# Reading a minibinder interface on a TPM domain-containing protein

The target was a TPM domain-containing protein from Bacteroidales, or possibly one domain of it: MITEKQKEAVKELCQYVDNFCKENNLSAFMSVAASEDHPDGLEQIAGSIITGKTEHIVGSISGVVKANKNVYILLSMGLMQAYTRKADINTIPFDENLNMN

The starting design was an 88-residue minibinder: MEIEIDPVKQRFTFEEAKLFVRMVVRNASKDFSDDDELVEKWLKIMVAIVKSEGFEAEAEFDKEKRIVVVRVKRGDEKVELTFKLKQN

A model of the two together, with the target as the first chain:
């Protein structure tokens, strides 16, 4: 489903950005994916890079999240999605006042 | 930093889909209770994520009553969740 061309494109982009940031003394986090929707779920190949100084990357993320609600939503949703998979459903505190059908 | 690329099929269980919806709507109530446009955007993205995890999903937001209804379905597994959002 996801092609070898797409897998290679993810790898090449990540390597290019990593090298570019090193050559220019930039700090960056990037996440990039090739994805394909299926009736039973999402097939995905993801690449990421973290390069430069961690405290500079954290500061940049903090600033962009503060300035841009769309970035806030994006990162919040990603964290909640990841947390959902790691959670022990029986031990998660939940608001018992929510209506359920 | 190294690149790790593995084909992964991302898929919630039905219980995880319900938990995700509850968590997302609860945070919308806490963080965006008086910004209806932002609540709507939040819910649209939530629905898109639940669909990408292998479900049929939809959400309705009654702004006047402050009620959100979320429907999630996969085969014989289906649920309708109703939430009352806080008033500011």
């Amino acid at each position: 489903m996801i092609t070898e061309k797409q897998k290679e494109a993810v790898k090449e982009l990540c390597q290019y950005v990593d090298n570019f940031c090193k050559e220019n003394n930039l700090s960056a986090f990037m996440s990039v994916a090739a994805s394909e929707d299926h009736p039973d779920g999402l097939e995905q190949i993801a690449g990421s890079i973290i390069t430069g100084k961690t405290e500079h990357i954290v500061g940049s993320i903090s600033g962009v999240v503060k300035a841009n609600k769309n970035v806030y939503i994006l990162l919040s949703m990603g964290l909640m999605q990841a947390y959902t998979r790691k959670a022990d459903i029986n031990t998660i505190p939940f608001d018992e006042n929510l209506n359920m059908n | 930093m190294e690149i790790e690329i593995d084909p992964v099929k991302q898929r919630f269980t039905f219980e995880e889909a319900k938990l995700f919806v509850r968590m997302v709507v609860r945070n919308a109530s806490k963080d965006f209770s008086d910004d209806d446009e932002l609540v709507e955007k939040w819910l649209k993205i939530m629905v898109a994520i639940v669909k990408s995890e292998g479900f049929e999903a939809e959400a309705e937001f009654d702004k006047e009553k402050r009620i959100v209804v979320v429907r999630v379905k996969r085969g014989d597994e289906k649920v309708e969740l109703t939430f009352k959002l806080k008033q500011n």

The site had two parts. One was a target strand running from Gly41 to Thr51, which paired with the binder's first strand through backbone hydrogen bonds. The other was a helical face, where target Tyr72, Ile73, Met77 and Met80 formed a greasy patch beside the more polar Gln81, Thr84 and Arg85. The binder's two helices covered this face and reached a target loop bearing Ile89 and Phe94.

All structures and binding effects here are model predictions, and none is an experimental measurement. Each step mutated the working design, meaning the best one so far, and was compared with it.

## 1. M1Y

Carrying M1Y, the binder was predicted to bind much as the starting design did. Met1, at the binder's tip, had rested against target Ile49. Tyrosine gave up that contact and made a hydrogen bond from its backbone to target Asp18, perhaps an even trade. Met1 stayed.

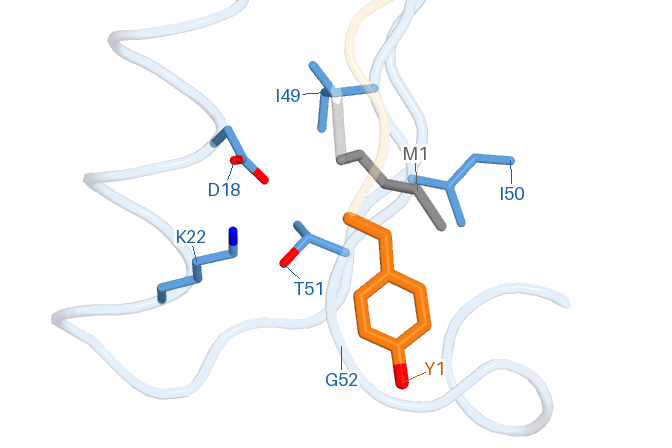
M1Y near target Asp18, Lys22 and Ile49, with the old side chain gray, the new one orange and target residues blue. The close-ups each come from a single predicted structure, whose polar contacts are dashed; the text goes by what most predictions agree on, which may be fewer bonds.

## 2. I5M

Our model suggested that I5M had little effect on recognition of the target. In the binder's first strand, Ile5 had only grazed target Lys7, Lys11 and Ile45, whereas the longer methionine settled against them. Binder Pro7 and Lys9 also gained contacts, while Leu19 lost target Phe94. The added packing brought no clear advantage, and the mutation was dropped.

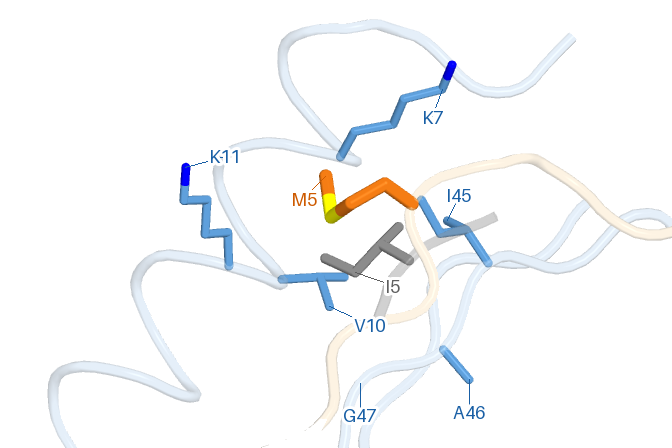
I5M beside target Lys7, Lys11 and Ile45.

## 3. M46W

Computationally, the binder carrying M46W bound less favorably than the working design. Met46, in the binder's second helix, had made glancing contact with target Met77. A bulky indole ring may not fit there, but the variant could not be placed reliably on the target, so no contacts support that guess. Met46 was retained.

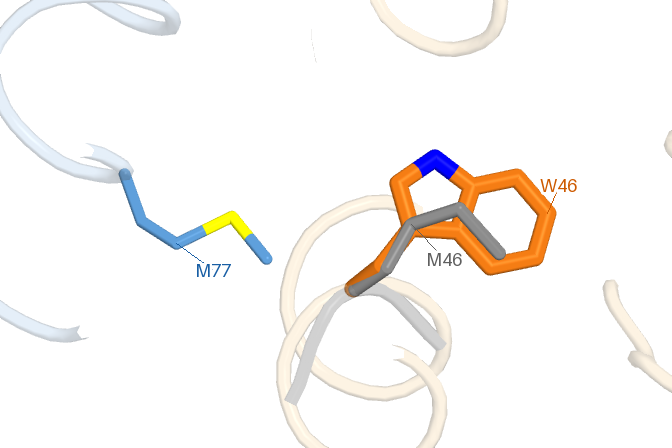
M46W with target Met77.

## 4. R22E and R26E

With R22E and R26E in place, the modelled target was engaged about as well as before. Both positions lay in the binder's first helix, where Arg22 had leaned on target Phe94 and Arg26 had no lasting partner. Neither glutamate held a contact, and binder Arg11 and Leu19 lost packing too. These positive charges seemed dispensable, but the pair was not adopted.

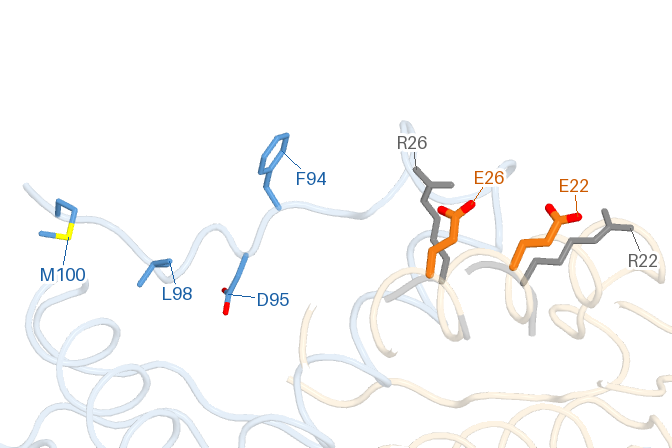
R22E and R26E with target Phe94, Asp95 and Leu98.

## 5. E16L

In the prediction, the E16L variant looked like neither a better nor a worse binder. Glu16, in the binder's first helix, had sat against target Thr84. Leucine kept that contact and reached target Ile89, while binder Arg11 stopped packing against target Asp40. Extra hydrophobic contact here was apparently not enough, and the working design stood.

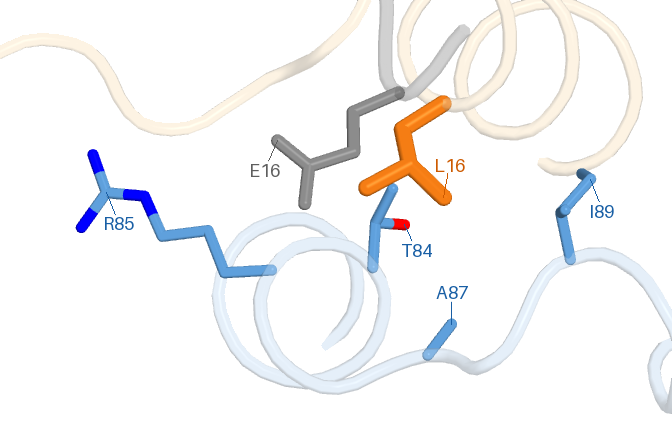
E16L beside target Thr84 and Ile89.

## 6. E16Q

There was reason to expect that E16Q made binding much stronger. Like leucine, glutamine touched target Thr84 and Ile89, but it also hydrogen-bonded to the target backbone at Thr84, Arg85 and Ala87. Binder Arg11 shifted its packing from target Asp40 to Gly41 and bonded to the backbone of target Leu42, while binder Trp42 lost target Tyr72.

The likely explanation lay in the amide. The end of a helix exposes backbone carbonyls, and glutamine can donate hydrogen bonds to them, which neither a charged glutamate nor a leucine side chain can do. E16Q entered the working design.

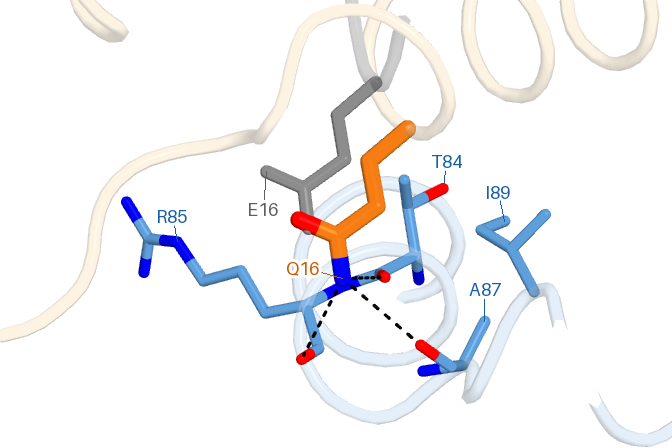
E16Q with target Thr84, Arg85, Ala87 and Ile89.

## 7. I49V

Carrying I49V, the binder was predicted to hold the target more strongly. In the binder's second helix, Ile49 had contacted target Met77 and Gln81, and the shorter valine kept only Gln81. Binder Trp42 regained target Tyr72, while Gln16 lost its bond to target Ala87. Trimming the side chain may have let the helix settle, though the contacts did not clearly explain the gain. I49V was kept.

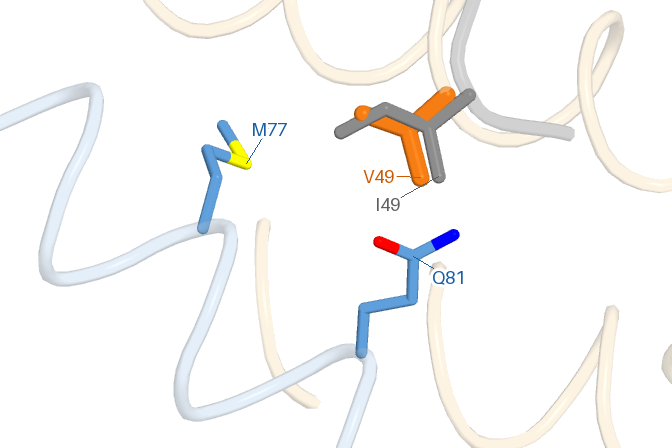
I49V beside target Met77 and Gln81.

## 8. V24A and I45V

Our model suggested that V24A and I45V together enhanced recognition. In the binder's first helix, Val24 had touched target Met77 and Met80, and alanine retained just Met80. In its second helix, Val45 met target Ile73 and Met77, as isoleucine had. Smaller side chains may have left more room for the target helix, but neither mutation was tested alone. Both were carried forward.

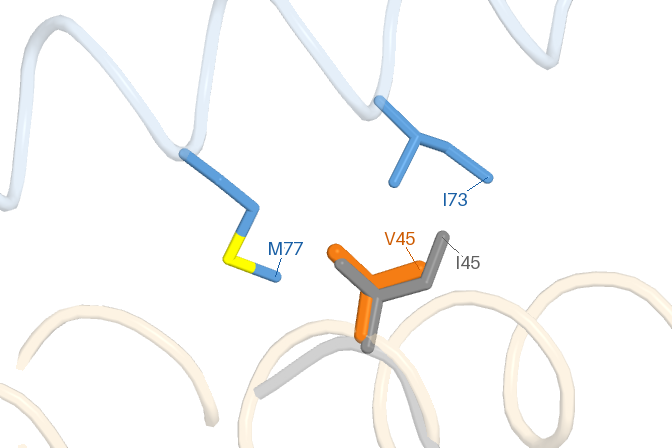
I45V beside target Ile73 and Met77.

## 9. M23R and A24W

Computationally, the binder carrying M23R and A24W bound far less favorably than the working design. Binder Met23 had covered target Met80 and Tyr83, and arginine kept only Met80. Next door, tryptophan met target Ser76 and Met77 in place of alanine's contact with Met80. The binder shifted, and its Trp42 came away from target Ser76, Met77 and Met80.

A charge beside the greasy patch, crowding by the new ring, or both could have been responsible. The pair was rejected.

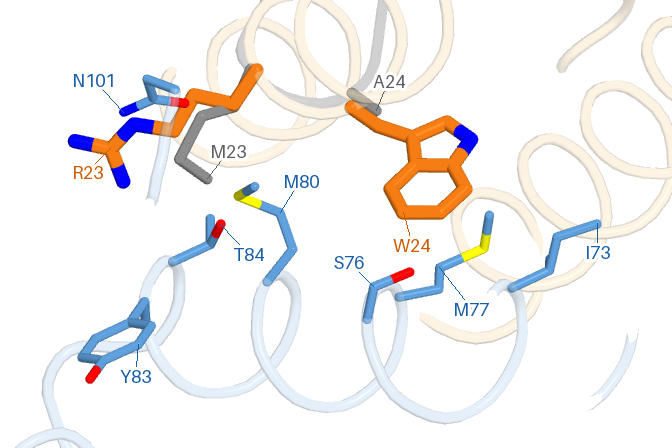
M23R and A24W with target Ser76, Met77, Met80 and Tyr83.

## 10. E2K

With E2K in place, predicted engagement of the target was essentially unchanged. Glu2, early in the binder's first strand, had brushed target Ser48, and lysine merely brushed Ser48 and Ile49. With so little contact, the sign of the charge probably mattered little. Glu2 stayed.

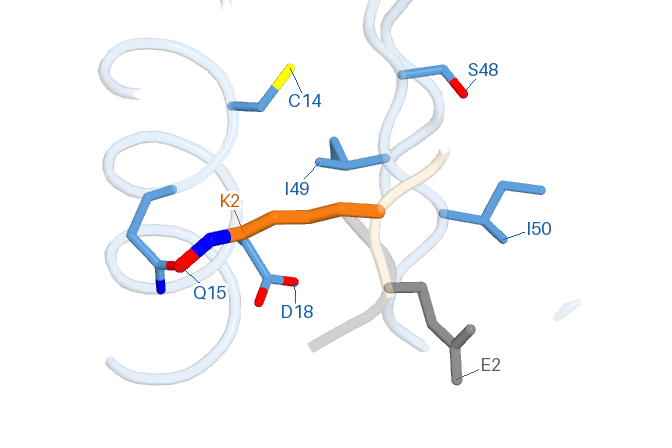
E2K near target Ser48, Ile49 and Ile50.

## 11. E4F and W42V

The variant with E4F and W42V looked, in the model, about as good a binder as the working design. Binder Glu4 had skimmed the target strand, whereas Phe4 paired backbone to backbone with target Ala46. In the binder's second helix, Trp42 had spanned target Tyr72, Ile73, Ser76, Met77 and Met80, but valine reached only Ile73.

Meanwhile, binder Phe20 and Ala24 picked up target Met77, and binder Ile5 met target Ile45. Gains may have offset losses, so the tie did not show that either mutation was harmless. Neither was kept.

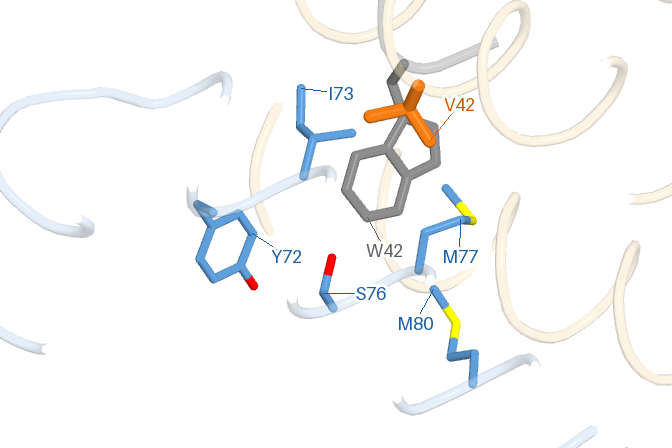
W42V with target Tyr72, Ile73, Ser76, Met77 and Met80.

## 12. I3S

I3S was expected to make binding neither stronger nor weaker. Binder Ile3 by now made only faint contact with target Cys14. Serine formed a main-chain hydrogen bond with target Ser48, and binder Ile5 and Pro7 closed onto target Ile45. The contacts did not reveal why this brought no benefit. Ile3 remained.

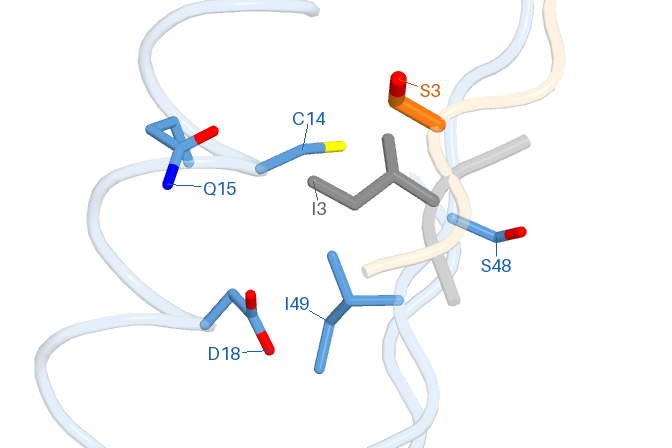
I3S near target Cys14, Ser48 and Ile49.

## 13. E4Y and R11K

Carrying E4Y and R11K, the binder was probably no different in strength, according to the model. Tyr4 replaced glutamate's light touch on the target strand with a backbone bond to target Ser48. Farther along, binder Arg11 had bonded to the target backbone at Asp40 and Leu42 and rested on Gly41, whereas lysine simply lay against Asp40. One change may have cancelled the other, and both were set aside.

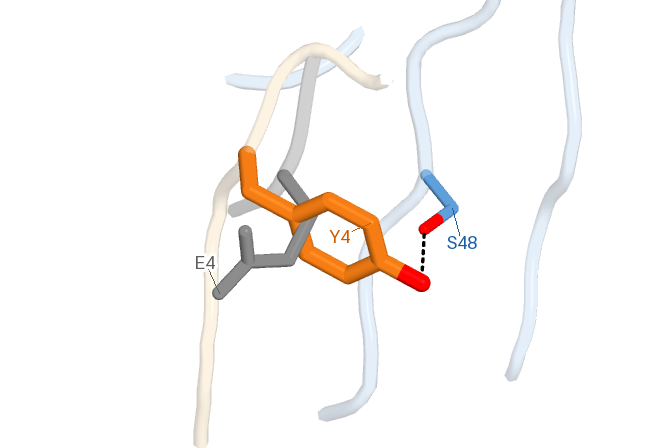
E4Y beside target Ser48.

## 14. E4D

Our model suggested that E4D left recognition about the same. Binder Glu4 had scarcely reached target Ala46 and Gly47, and the shorter aspartate made no persistent contact, although binder Met1 gained one with target Asp18. There seemed to be little to lose at this side chain. The working design was unchanged.

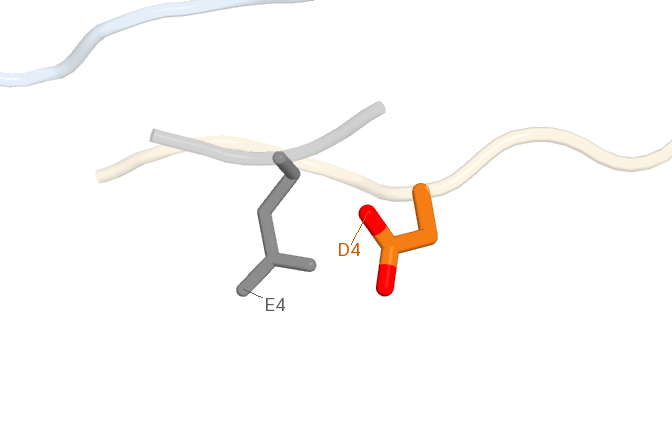
E4D, with the old binder laid onto the new pose and no target residue close enough to draw.

## 15. M1S and D6F

Computationally, the binder carrying M1S and D6F bound more favorably than the working design. Binder Met1 had no stable partner at this stage, but serine hydrogen-bonded to target Asp18 and Lys22 and nestled against Thr51. Binder Asp6 had grazed target Ile45, whereas phenylalanine packed against target Ala46 and paired with its backbone. Binder Gln10 also gained bonds to target Leu42 and Gln44.

A small polar residue plausibly suited the charged pair, and phenylalanine generally favors strands more than aspartate does. Their contributions could not be separated, and both joined the working design.

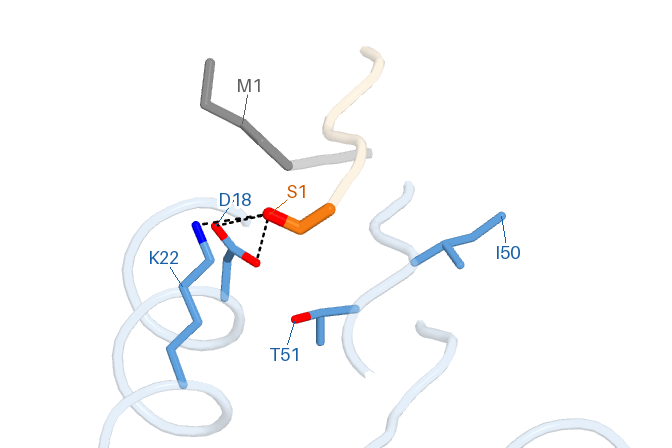
M1S with target Asp18, Lys22 and Thr51.

## 16. W42V

With W42V alone in place, the target was predicted to be engaged less well. As in step 11, valine touched only target Ile73, where tryptophan had stretched from Tyr72 to Met80. Binder Phe20 and Ala24 gained target Met77 and binder Glu15 gained target Ile89, but Ala24 lost target Met80.

The broad ring therefore seemed valuable. In the earlier tie, E4F or the different background may have masked its loss. Trp42 stayed.

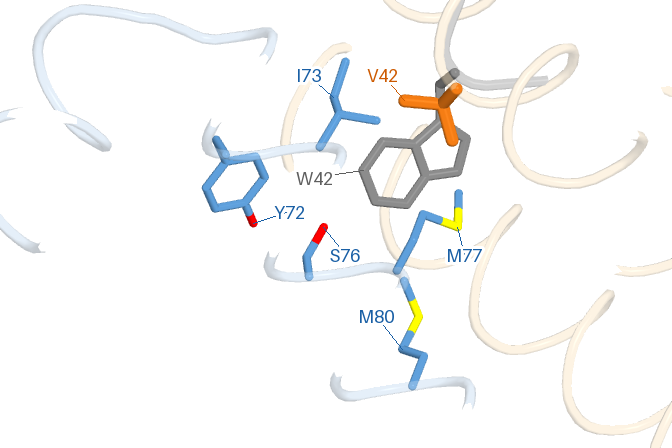
W42V beside target Tyr72, Ile73, Met77 and Met80.

## 17. F6E and Q10N

The variant with F6E and Q10N looked like a worse binder in the prediction. Binder Glu6 preserved the backbone bond to target Ala46 but lost phenylalanine's packing there. Binder Gln10 had hydrogen-bonded to target Gln44, Gln81 and Arg85. Of those, the shorter asparagine reached only Arg85, though it still paired with target Leu42. Lost packing or lost reach could explain the decline, and neither mutation was kept.

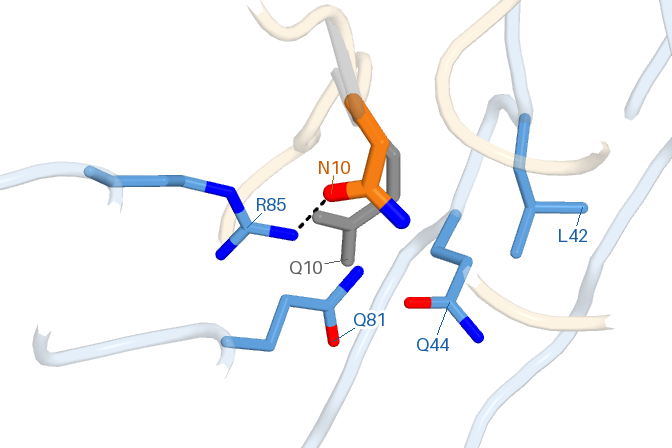
Q10N with target Leu42, Gln44, Gln81 and Arg85.

## 18. E2R and F20W

There was reason to expect that E2R with F20W made binding weaker. Binder Arg2 kept glutamate's backbone pairing with target Ile50. In the binder's first helix, Phe20 had lain against target Met80, Gln81 and Thr84. Tryptophan exchanged Thr84 for Met77, and binder Ala24 lost target Met80. Crowding by the larger ring was a plausible cause, though a cost from E2R could not be excluded. Both were discarded.

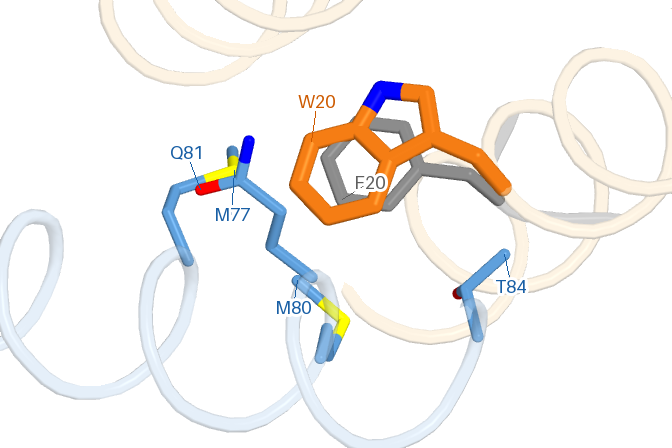
F20W with target Met77, Met80, Gln81 and Thr84.

## The final design

The highest-ranked design carried M1S, D6F, E16Q, V24A, I45V and I49V. It was predicted to bind far better than the start, with a confidently modelled interface.

Its sequence was: SEIEIFPVKQRFTFEQAKLFVRMAVRNASKDFSDDDELVEKWLKVMVAVVKSEGFEAEAEFDKEKRIVVVRVKRGDEKVELTFKLKQN

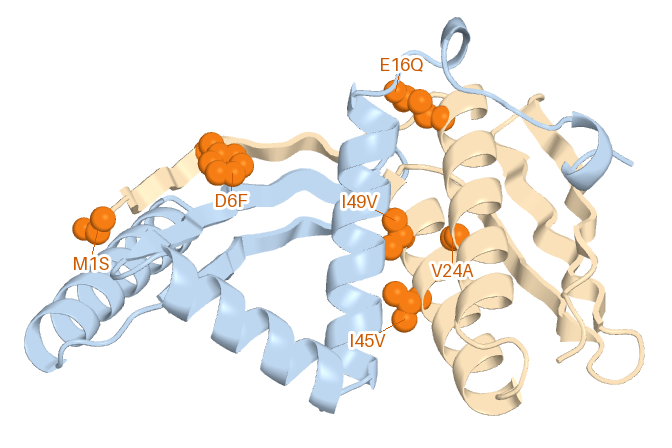
The whole final complex, with the target pale blue, the binder pale orange and side chains that differ from the start as orange spheres.

## What this target wants from a binder

The predictions most clearly favored glutamine at binder position 16, where it could donate hydrogen bonds to the target backbone at Thr84 and Arg85. Leucine there did no better than glutamate.

On the target's helical face, they favored hydrophobic side chains of matched size. Binder Phe20, Met23 and Trp42 supplied broad coverage, with the smaller Val49 and the jointly tested Ala24 and Val45 around them. Shrinking Trp42 to valine on its own was unfavorable, as was tryptophan at 46. So were the pairs that put tryptophan at 20, or tryptophan at 24 beside arginine at 23.

Along the target strand, the favored design combined extended backbone pairing with a small polar Ser1, an aromatic Phe6 and a Gln10 long enough to bridge the target's strand and helix, though that support came from paired mutations. Single changes at binder positions 2 to 5 made little difference. Overall, the predictions favored a well-paired strand, amides that reached their partners, and close packing around target Met77 and Met80 without added bulk.